# Mutating a minibinder against an aldehyde-activating protein

The binder covers a patch of strands, loops and short helices on an aldehyde-activating protein from Pseudomonadota. Small serines and exposed prolines share this surface with hydrophobic side chains, several acidic groups and arginine. The binder is a 93-residue miniprotein with four helices.

Target sequence: MRETYEGGCHCGALRYRVQGPLADVAHCHCSVCRRVSGGLLVTWATLPCTDFQWLSGTPQCYDSSPSCVRYFCSRCGAHLALSTDLSPETIDITVTSLDEPERVVPKKHIWTSNRLPWLHLDEHLPGEAEETL

Starting binder sequence: QTAEEKRARRIFKLVMAMLDKRIAEAERRRDAGEDPAEYEELIRLLREWRALHGEFAKTPIGEVYDMESPLMQKDKRVKNKAKPLLRKLEGIQ

Backbone model:
């Protein structure tokens, strides 16, 4: 029996469902993630596109680079998902947009070469200066 | 170069590496007789997509982020053909 997770934006206009487990989870420190979210980092769960479904609403798309499309709510600004050419068969969702983000366990930090120097990291997680396939 | 520029350059290399892996797999499946005409078309598109990323590596980063430029419009057209075919042949929807 596979676990089901739901999430969405703050205002309720966008809702999604994912099939778990959500095992591929990383904290991304890259400067683009910080600017588009307004946060210190973004925590992503990566999953097959076939395990992801928009339940209601249509997200706004933003081409943040030639290889990356980001999905957000045009009404409230919540950043919900990302598609990347690095992995065309997967989608990344923002863990903090899940209804129960505490059910997810991050495994690593990526792009630590971009992290804010005054941010102290969880020393128990491995860090990658960039990212790997 | 800024941290953002260094990240962008790294991502171009990673996309090219991904495409190299997918071209090799498509060649193996074509040679095994799996949908050879469709895999031949996929290989052609993936090679074109890869070549465009080689051009990005030689292009000033501000021009790469101009999504309306002829180079970026060509990239988008190639990707729009390649991704559906890749998903069809890989069984991903």
């Amino acid at each position: 029996m596979r676990e089901t997770y739901e999430g969405g934006c703050h205002c309720g206009a966008l809702r999604y469902r994912v099939q778990g487990p959500l095992a591929d989870v990383a904290h991304c420190h890259c400067s683009v993630c910080r600017r588009v979210s307004g946060g210190l980092l973004v925590t992503w769960a990566t999953l097959p596109c076939t395990d992801f479904q928009w339940l209601s609403g249509t997200p706004q798309c933003y081409d943040s680079s030639p290889s990356c499309v980001r999905y957000f709510c045009s009404r409230c600004g919540a950043h919900l998902a990302l598609s990347t050419d690095l992995s065309p068969e997967t989608i990344d969702i923002t863990v903090t947009s899940l209804d129960e983000p505490e059910r997810v366990v991050p495994k690593k930090h990526i792009w630590t070469s971009n992290r804010l120097p005054w941010l102290h990291l969880d020393e128990h997680l491995p860090g990658e200066a960039e990212e790997t396939l | 170069q800024t941290a953002e520029e260094k990240r962008a350059r790294r991502i171009f290399k990673l996309v090219m590496a991904m495409l190299d892996k997918r071209i090799a797999e498509a060649e193996r499946r074509r040679d095994a007789g799996e949908d050879p005409a469709e895999y031949e078309e996929l290989i052609r598109l993936l090679r074109e997509w890869r070549a465009l990323h080689g051009e990005f590596a030689k292009t000033p980063i501000g021009e790469v982020y101009d999504m309306e430029s002829p180079l970026m419009q060509k990239d988008k057209r190639v990707k729009n053909k390649a991704k559906p075919l890749l998903r069809k042949l890989e069984g991903i929807q």

All structures and outcomes here are model predictions, and none comes from an experiment.

In the starting complex, binder helix 1 runs from target S31 and R35, past W111, to L86 and P88. Helices 2, 3 and 4 gather around target P66 and D85. Mutations are always in the binder, and each mutant is built on the best design so far and compared with it.

## W49R

W49R, when placed in the starting design, shifts predicted binding favorably by a large margin. On helix 2, W49 rests against target D85. R49 instead forms a salt bridge with that aspartate and a hydrogen bond to the backbone of target P66. Nearby, binder M18 moves from target P88 to D85, and binder Y65 trades target P66 for V32.

A long, positive hydrogen-bond donor suits a carboxylate with a backbone carbonyl close by, which plausibly explains the gain in this setting. W49R is carried forward.

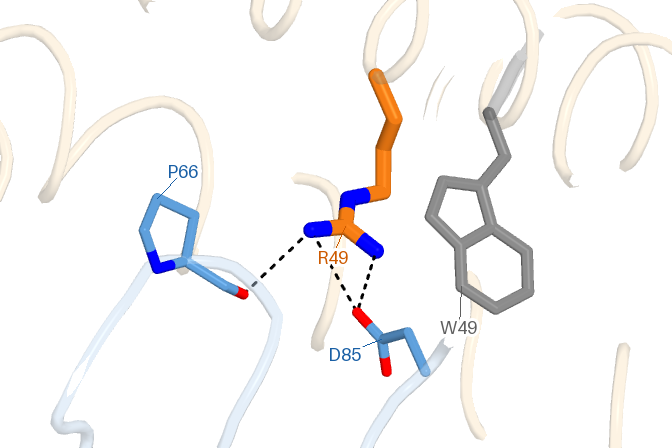
W49R is shown with target P66 and D85, with the old side chain in gray, the new one in orange and target residues in blue. These views use one predicted model apiece and draw its polar contacts as dashes; the discussion ignores those that don't recur across predictions.

## A3V/E4I/R7Y

Modeling suggests that A3V/E4I/R7Y, versus the best design so far, greatly loosens binding. All three positions lie early in helix 1. Binder A3 only grazes target S113 and N114, but E4 contacts target S31 and pairs with R35, while R7 lies against target C30 and W111.

The mutant has no reliable bound pose. Losing the salt bridge may contribute, though the three effects cannot be separated here. The mutations are dropped.

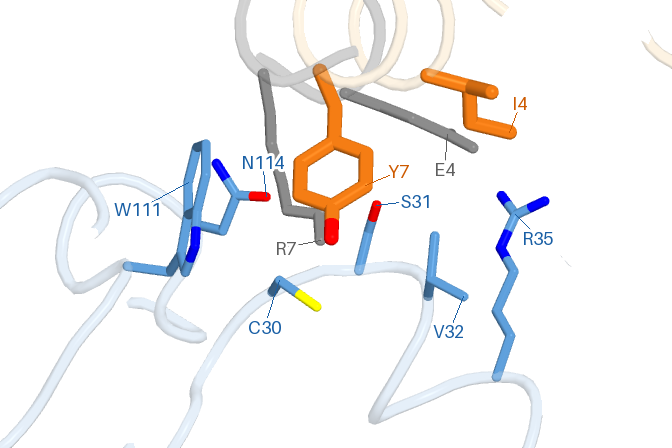
R7Y and E4I are shown with target C30, S31, V32, R35, W111 and N114.

## M18L

What M18L does to predicted binding is leave it about as it is. On helix 1, M18 sits against target D85, whereas the shorter, branched leucine only brushes D85 and L86. Binder K79 gains a salt bridge with target D85, which may offset the lighter packing. M18 stays.

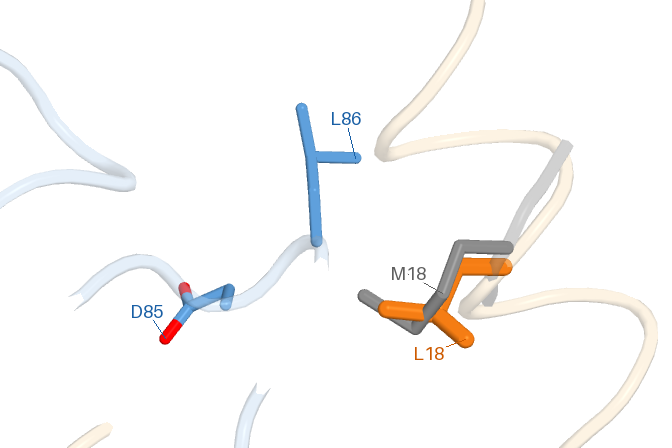
M18L is shown with target D85 and L86.

## F56Y

Placed in the best design so far, F56Y shifts predicted binding unfavorably. Both rings lie against target P66 from helix 2, so the contacts do not explain the loss. One possibility is that the added hydroxyl is partly buried without a partner. F56 stays.

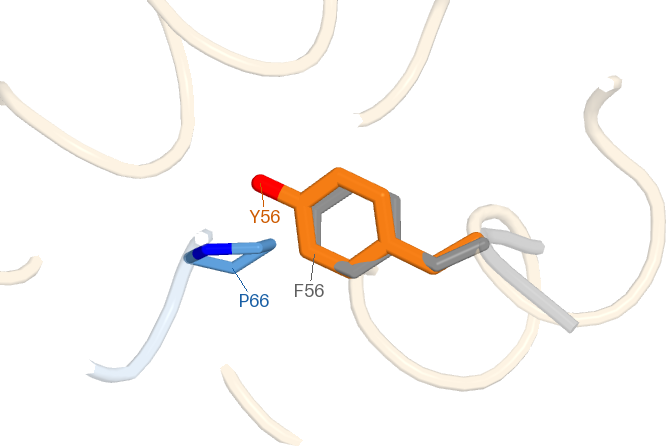
F56Y is shown beside target P66.

## M67F/M72L/D75W

The model suggests that M67F/M72L/D75W loosens binding sharply. Before the change, binder loop residue M67 contacts target Y62. On helix 4, M72 covers target D63 and S65, and D75 just reaches target P66.

The mutant cannot be placed on the target with confidence. Bulkier or less flexible side chains may fit poorly along this strand, but no single mutation can be blamed. None is kept.

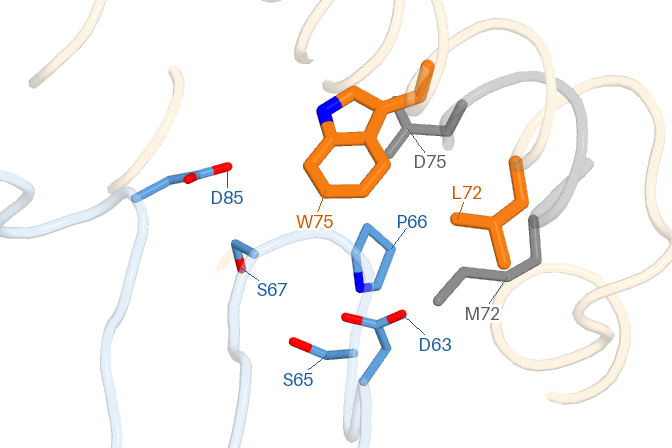
M72L and D75W are shown with target D63, S65, P66, S67 and D85.

## E4A

The predicted effect of E4A is to weaken binding greatly. Alanine can neither form the salt bridge that E4 makes with target R35 nor offer as much surface to target S31, and no dependable pose emerges. With only one residue changed, this points to the glutamate as an anchor for the start of helix 1. E4 stays.

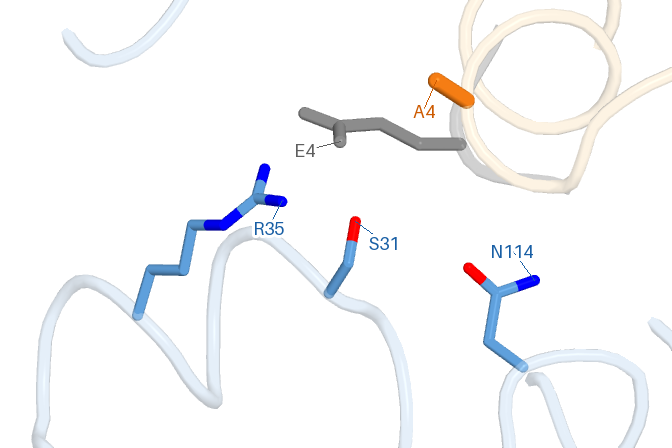
E4A, laid onto the earlier design's pose, is shown with target S31, R35 and N114.

## R7Y

R7Y alone gives a large unfavorable shift in computed binding. On helix 1, the tyrosine keeps the arginine's contacts with target C30 and W111 and adds V32. Binder L14 also reaches target L133, while binder Y65 loses target V32.

The new ring may displace Y65, or the arginine's charge and flexibility may matter in ways the contacts do not show. Added contacts need not improve a design, and R7 stays.

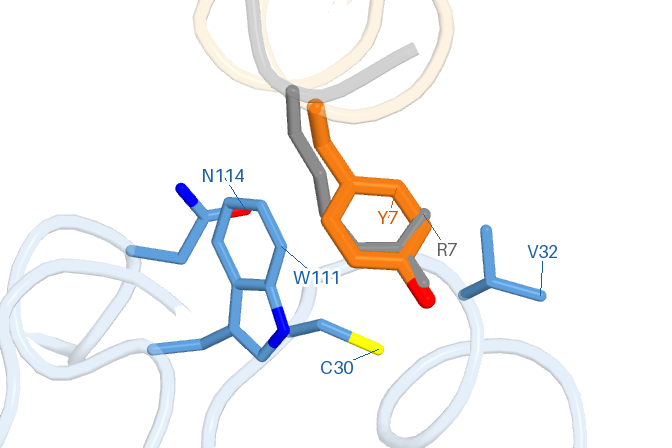
R7Y is shown with target C30, V32, W111 and N114.

## K79N

The modeled complex suggests that K79N loosens binding substantially. From helix 4, K79 donates a hydrogen bond to the backbone of target P66. N79 loses that bond and only skims target D85, and binder R10 comes away from target W111.

Asparagine is probably too short to reach the backbone, and it removes a positive charge from an acidic neighborhood. K79 stays.

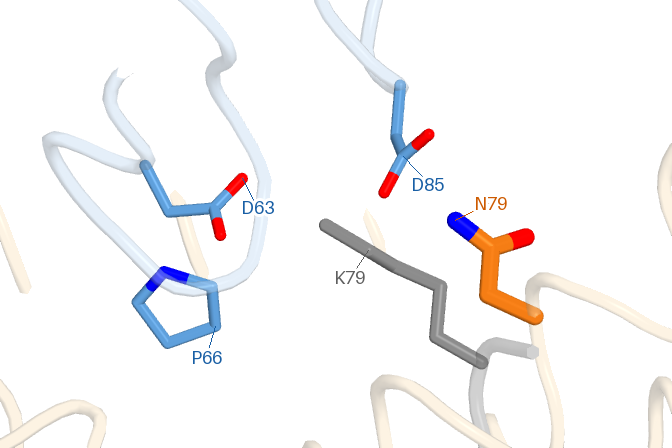
K79N is shown with target D63, P66 and D85.

## R22H/R49F/Y65W

What R22H/R49F/Y65W does to predicted binding is weaken it severely. Binder R22, on helix 1, has only a glancing contact with target P88. R49 bonds to target P66 and D85, and Y65, on helix 3, lies against target V32 and S65.

Phenylalanine cannot make the arginine's polar bonds, and tryptophan needs more room than tyrosine. Without a trustworthy pose, the share of each remains open. The set is dropped.

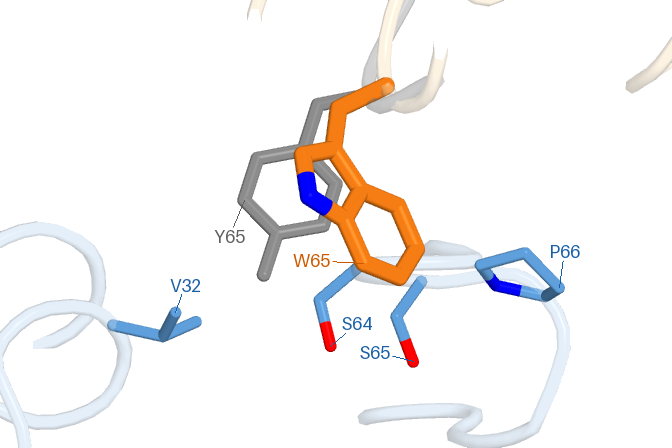
Y65W, laid onto the earlier design's pose, is shown with target V32, S64, S65 and P66.

## Y65K

Introduced into the best design so far, Y65K causes a large unfavorable shift in predicted binding. The ring spanning target V32 and S65 becomes a flexible, charged chain, and the model finds no convincing complex. Lost aromatic packing is a likely cause, and a positive charge near target R35 may add to it. Y65 stays.

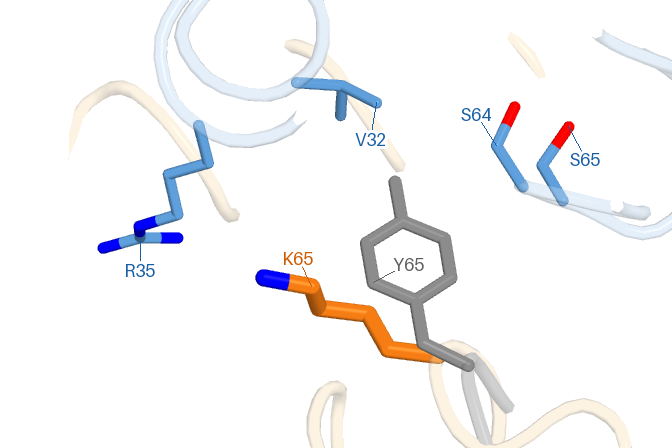
Y65K, laid onto the earlier design's pose, is shown with target V32, R35, S64 and S65.

## E4L/R22V/K79M

Modeling suggests that E4L/R22V/K79M makes binding much looser. Three charged binder residues become hydrophobic, removing the groups with which E4 pairs with target R35 and K79 bonds to the target P66 backbone. R22 has only its faint touch on target P88 to lose.

The bound pose is unresolved. The result agrees with E4A and K79N, although it isolates none of its own mutations. All three are dropped.

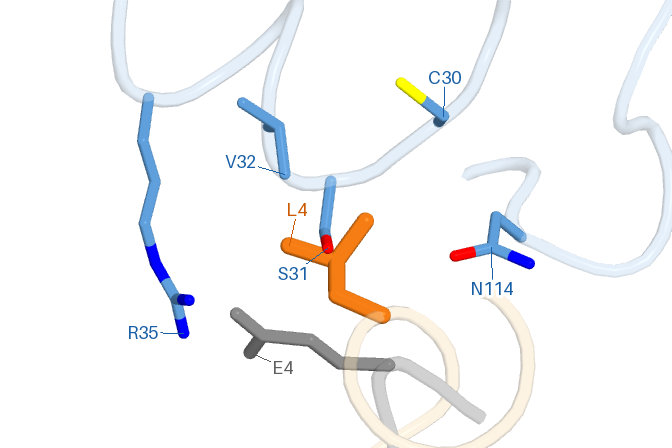
E4L, laid onto the earlier design's pose, is shown with target C30, S31, V32, R35 and N114.

## I11L/F12V/F56V

The computed effect of I11L/F12V/F56V is to weaken binding greatly. On helix 1, I11 contacts target L86 and F12 lightly meets target P66, which F56 covers from helix 2.

No reliable pose is found. Shrinking two aromatic rings to valines could leave a gap around the proline or disturb packing between the binder's helices, and I11L may also contribute. The set is dropped.

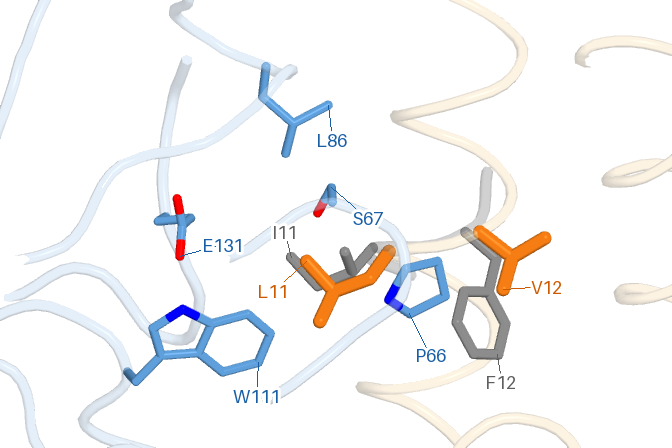
I11L and F12V are shown with target P66, S67, L86, W111 and E131.

## M67F

M67F by itself leaves predicted binding roughly where it was. The pose changes, however: M67 sits against target Y62, while F67 meets target P48 and E89. A similar outcome in a different arrangement does not show that phenylalanine fits the original site of this loop. M67 stays.

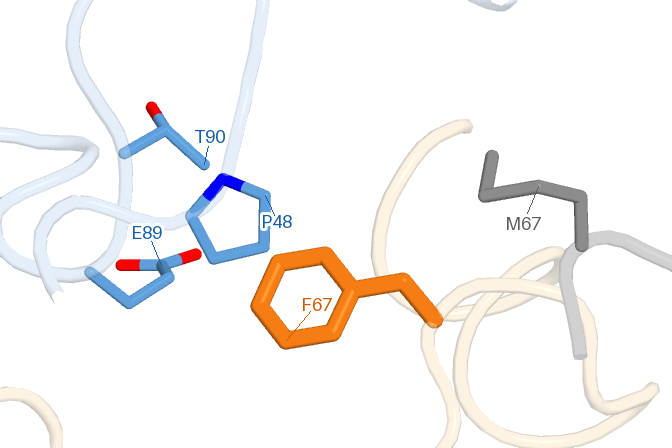
M67F is shown with target P48, E89 and T90, with the old binder laid onto the new pose.

## D75N

The modeled complex suggests that D75N, versus the best design so far, tightens binding. On helix 4, D75 hardly reaches target P66, whereas N75 settles against it and forms a hydrogen bond to its backbone. Binder K79 also gains a salt bridge with target D85.

Asparagine has nearly the shape of aspartate but can donate a hydrogen bond. That ability, together with the removal of a negative charge near target D85, probably accounts for the gain. D75N is carried forward alongside W49R.

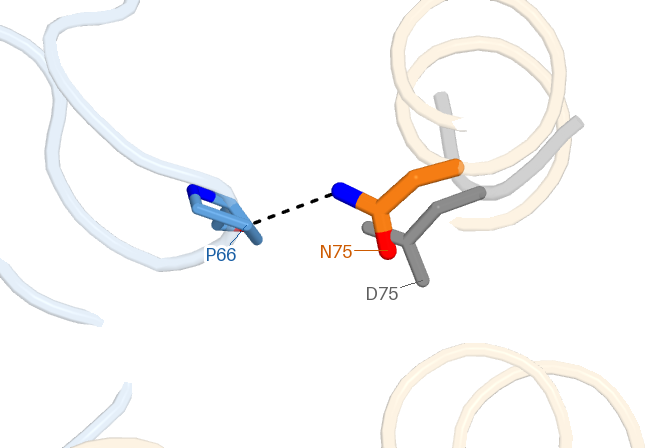
D75N is shown beside target P66.

## L14E/R22W/R49W

What L14E/R22W/R49W does to predicted binding is strengthen it. On helix 1, E14 keeps the leucine's contact with target L86. R22 grazes target D85 and P88, and W22 grazes only D85. Position 49 returns to tryptophan, exchanging its salt bridge with target D85 for packing against it.

Elsewhere, binder K83 gains a salt bridge with target D85. Binder M18 picks up target L86 as I11 leaves it, and binder Q93 replaces I92 against target P88.

The arginine may be dispensable now that binder N75 and K79 bond to the target P66 backbone and two lysines pair with target D85. No mutation is isolated, so the gain belongs to the set, and all three are carried forward.

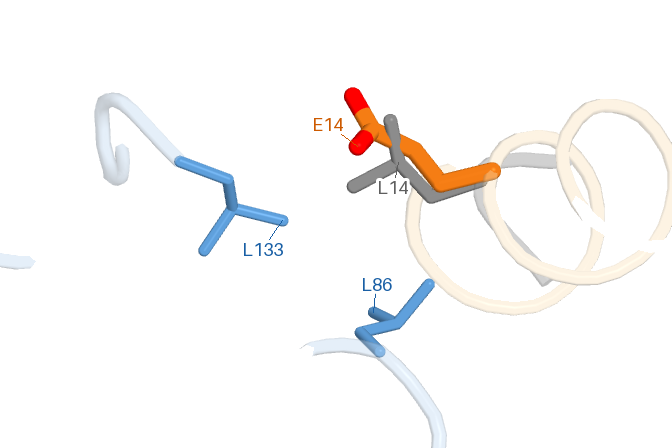
L14E is shown with target L86 and L133.

## M67R/M72A/K79I

Placed in the best design so far, M67R/M72A/K79I shifts predicted binding very unfavorably. Beforehand, M67 contacts target Y62, M72 stretches across target D63, S65 and P66, and K79 bonds to both target P66 and D85.

The model settles on no credible pose. Alanine lacks methionine's reach, isoleucine cannot make lysine's polar bonds, and arginine adds charge at a packing site, so any of them could contribute. None is kept.

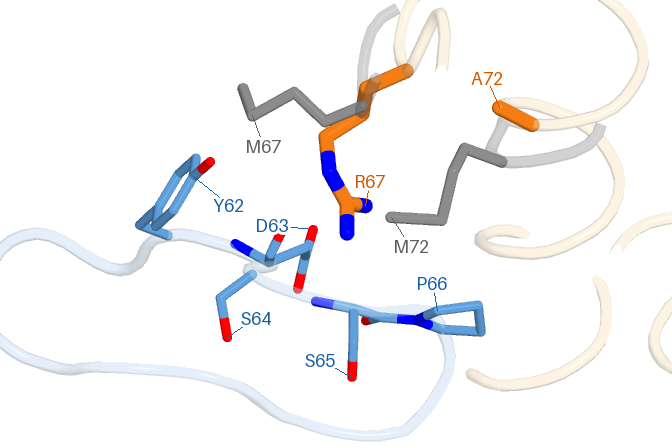
M67R and M72A, laid onto the earlier design's pose, are shown with target Y62, D63, S64, S65 and P66.

## E4K

The modeled complex suggests that E4K loosens binding by a wide margin. K4 loses the salt bridge with target R35 and keeps only a light touch on target S31, while binder Y65 slips off target V32. Reversing the charge presumably turns attraction into repulsion. As with E4A, the result argues for an acid at this end of helix 1, and E4 stays.

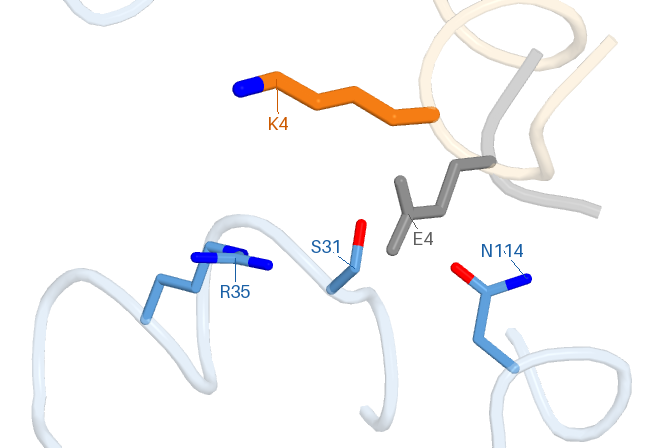
E4K is shown with target S31, R35 and N114.

## A3S

A3S is predicted to leave binding essentially as it is. Alanine and serine both just brush target S113 and N114 from the start of helix 1. The hydroxyl finds no new target partner, consistent with a position on the rim of the interface. A3 stays.

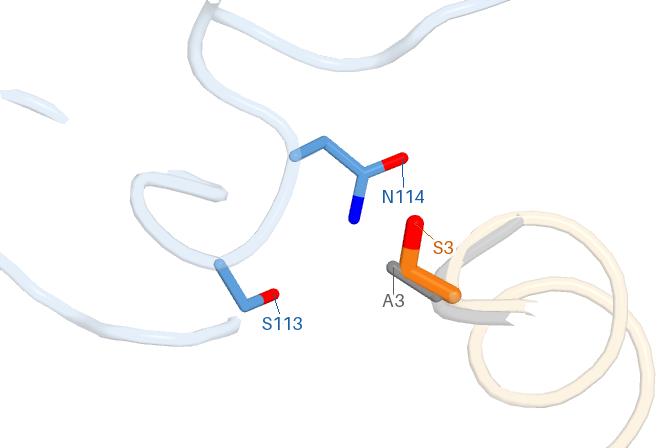
A3S is shown with target S113 and N114.

## The final design

The best design overall is L14E/R22W/D75N relative to the start, with position 49 back at tryptophan. Its predicted binding is far better than that of the starting design, and its interface is modeled with confidence.

Final binder sequence: QTAEEKRARRIFKEVMAMLDKWIAEAERRRDAGEDPAEYEELIRLLREWRALHGEFAKTPIGEVYDMESPLMQKNKRVKNKAKPLLRKLEGIQ

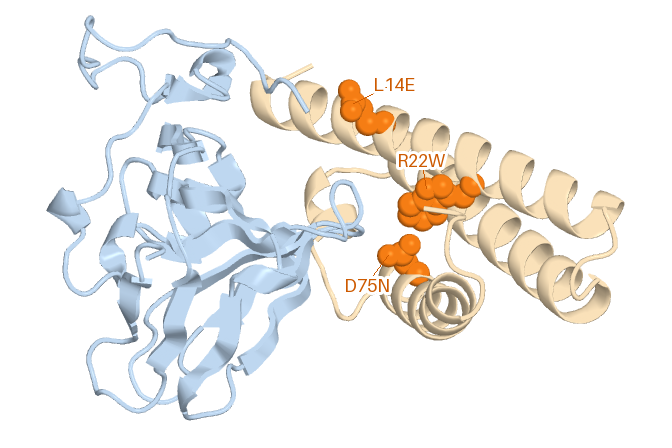
The whole final complex is shown with the target in pale blue, the binder in pale orange and the side chains that differ from the start as orange spheres.

## What this target wants from a binder

The predictions favor a binder that surrounds target P66 with hydrophobic side chains and offers hydrogen-bond donors to its backbone. Binder F12, F56, V64 and M72 supply the packing, with phenylalanine preferred over tyrosine at 56. The donors are a neutral amide at 75 and a long lysine at 79.

Positive charge is favored near target D85, supplied in the final design by binder K79 and K83. The choice at binder position 49 appears to depend on its neighbors: arginine helps greatly in the starting design, yet tryptophan serves alongside E14, W22 and N75.

Across the rest of the patch, the predictions favor glutamate at binder position 4 for target R35, arginine at 7 against target C30 and W111, and tyrosine at 65 over target V32 and S65. Conservative changes at binder positions 3 and 18 make little difference.

The changes to avoid, by these predictions, are removing or reversing the charge at 4, shortening the lysine at 79, and putting tyrosine at 7 or lysine at 65. Replacing several of the residues that cover target Y62 through P66 at once is also disfavored, and phenylalanine at binder position 67 risks a different pose for no predicted gain.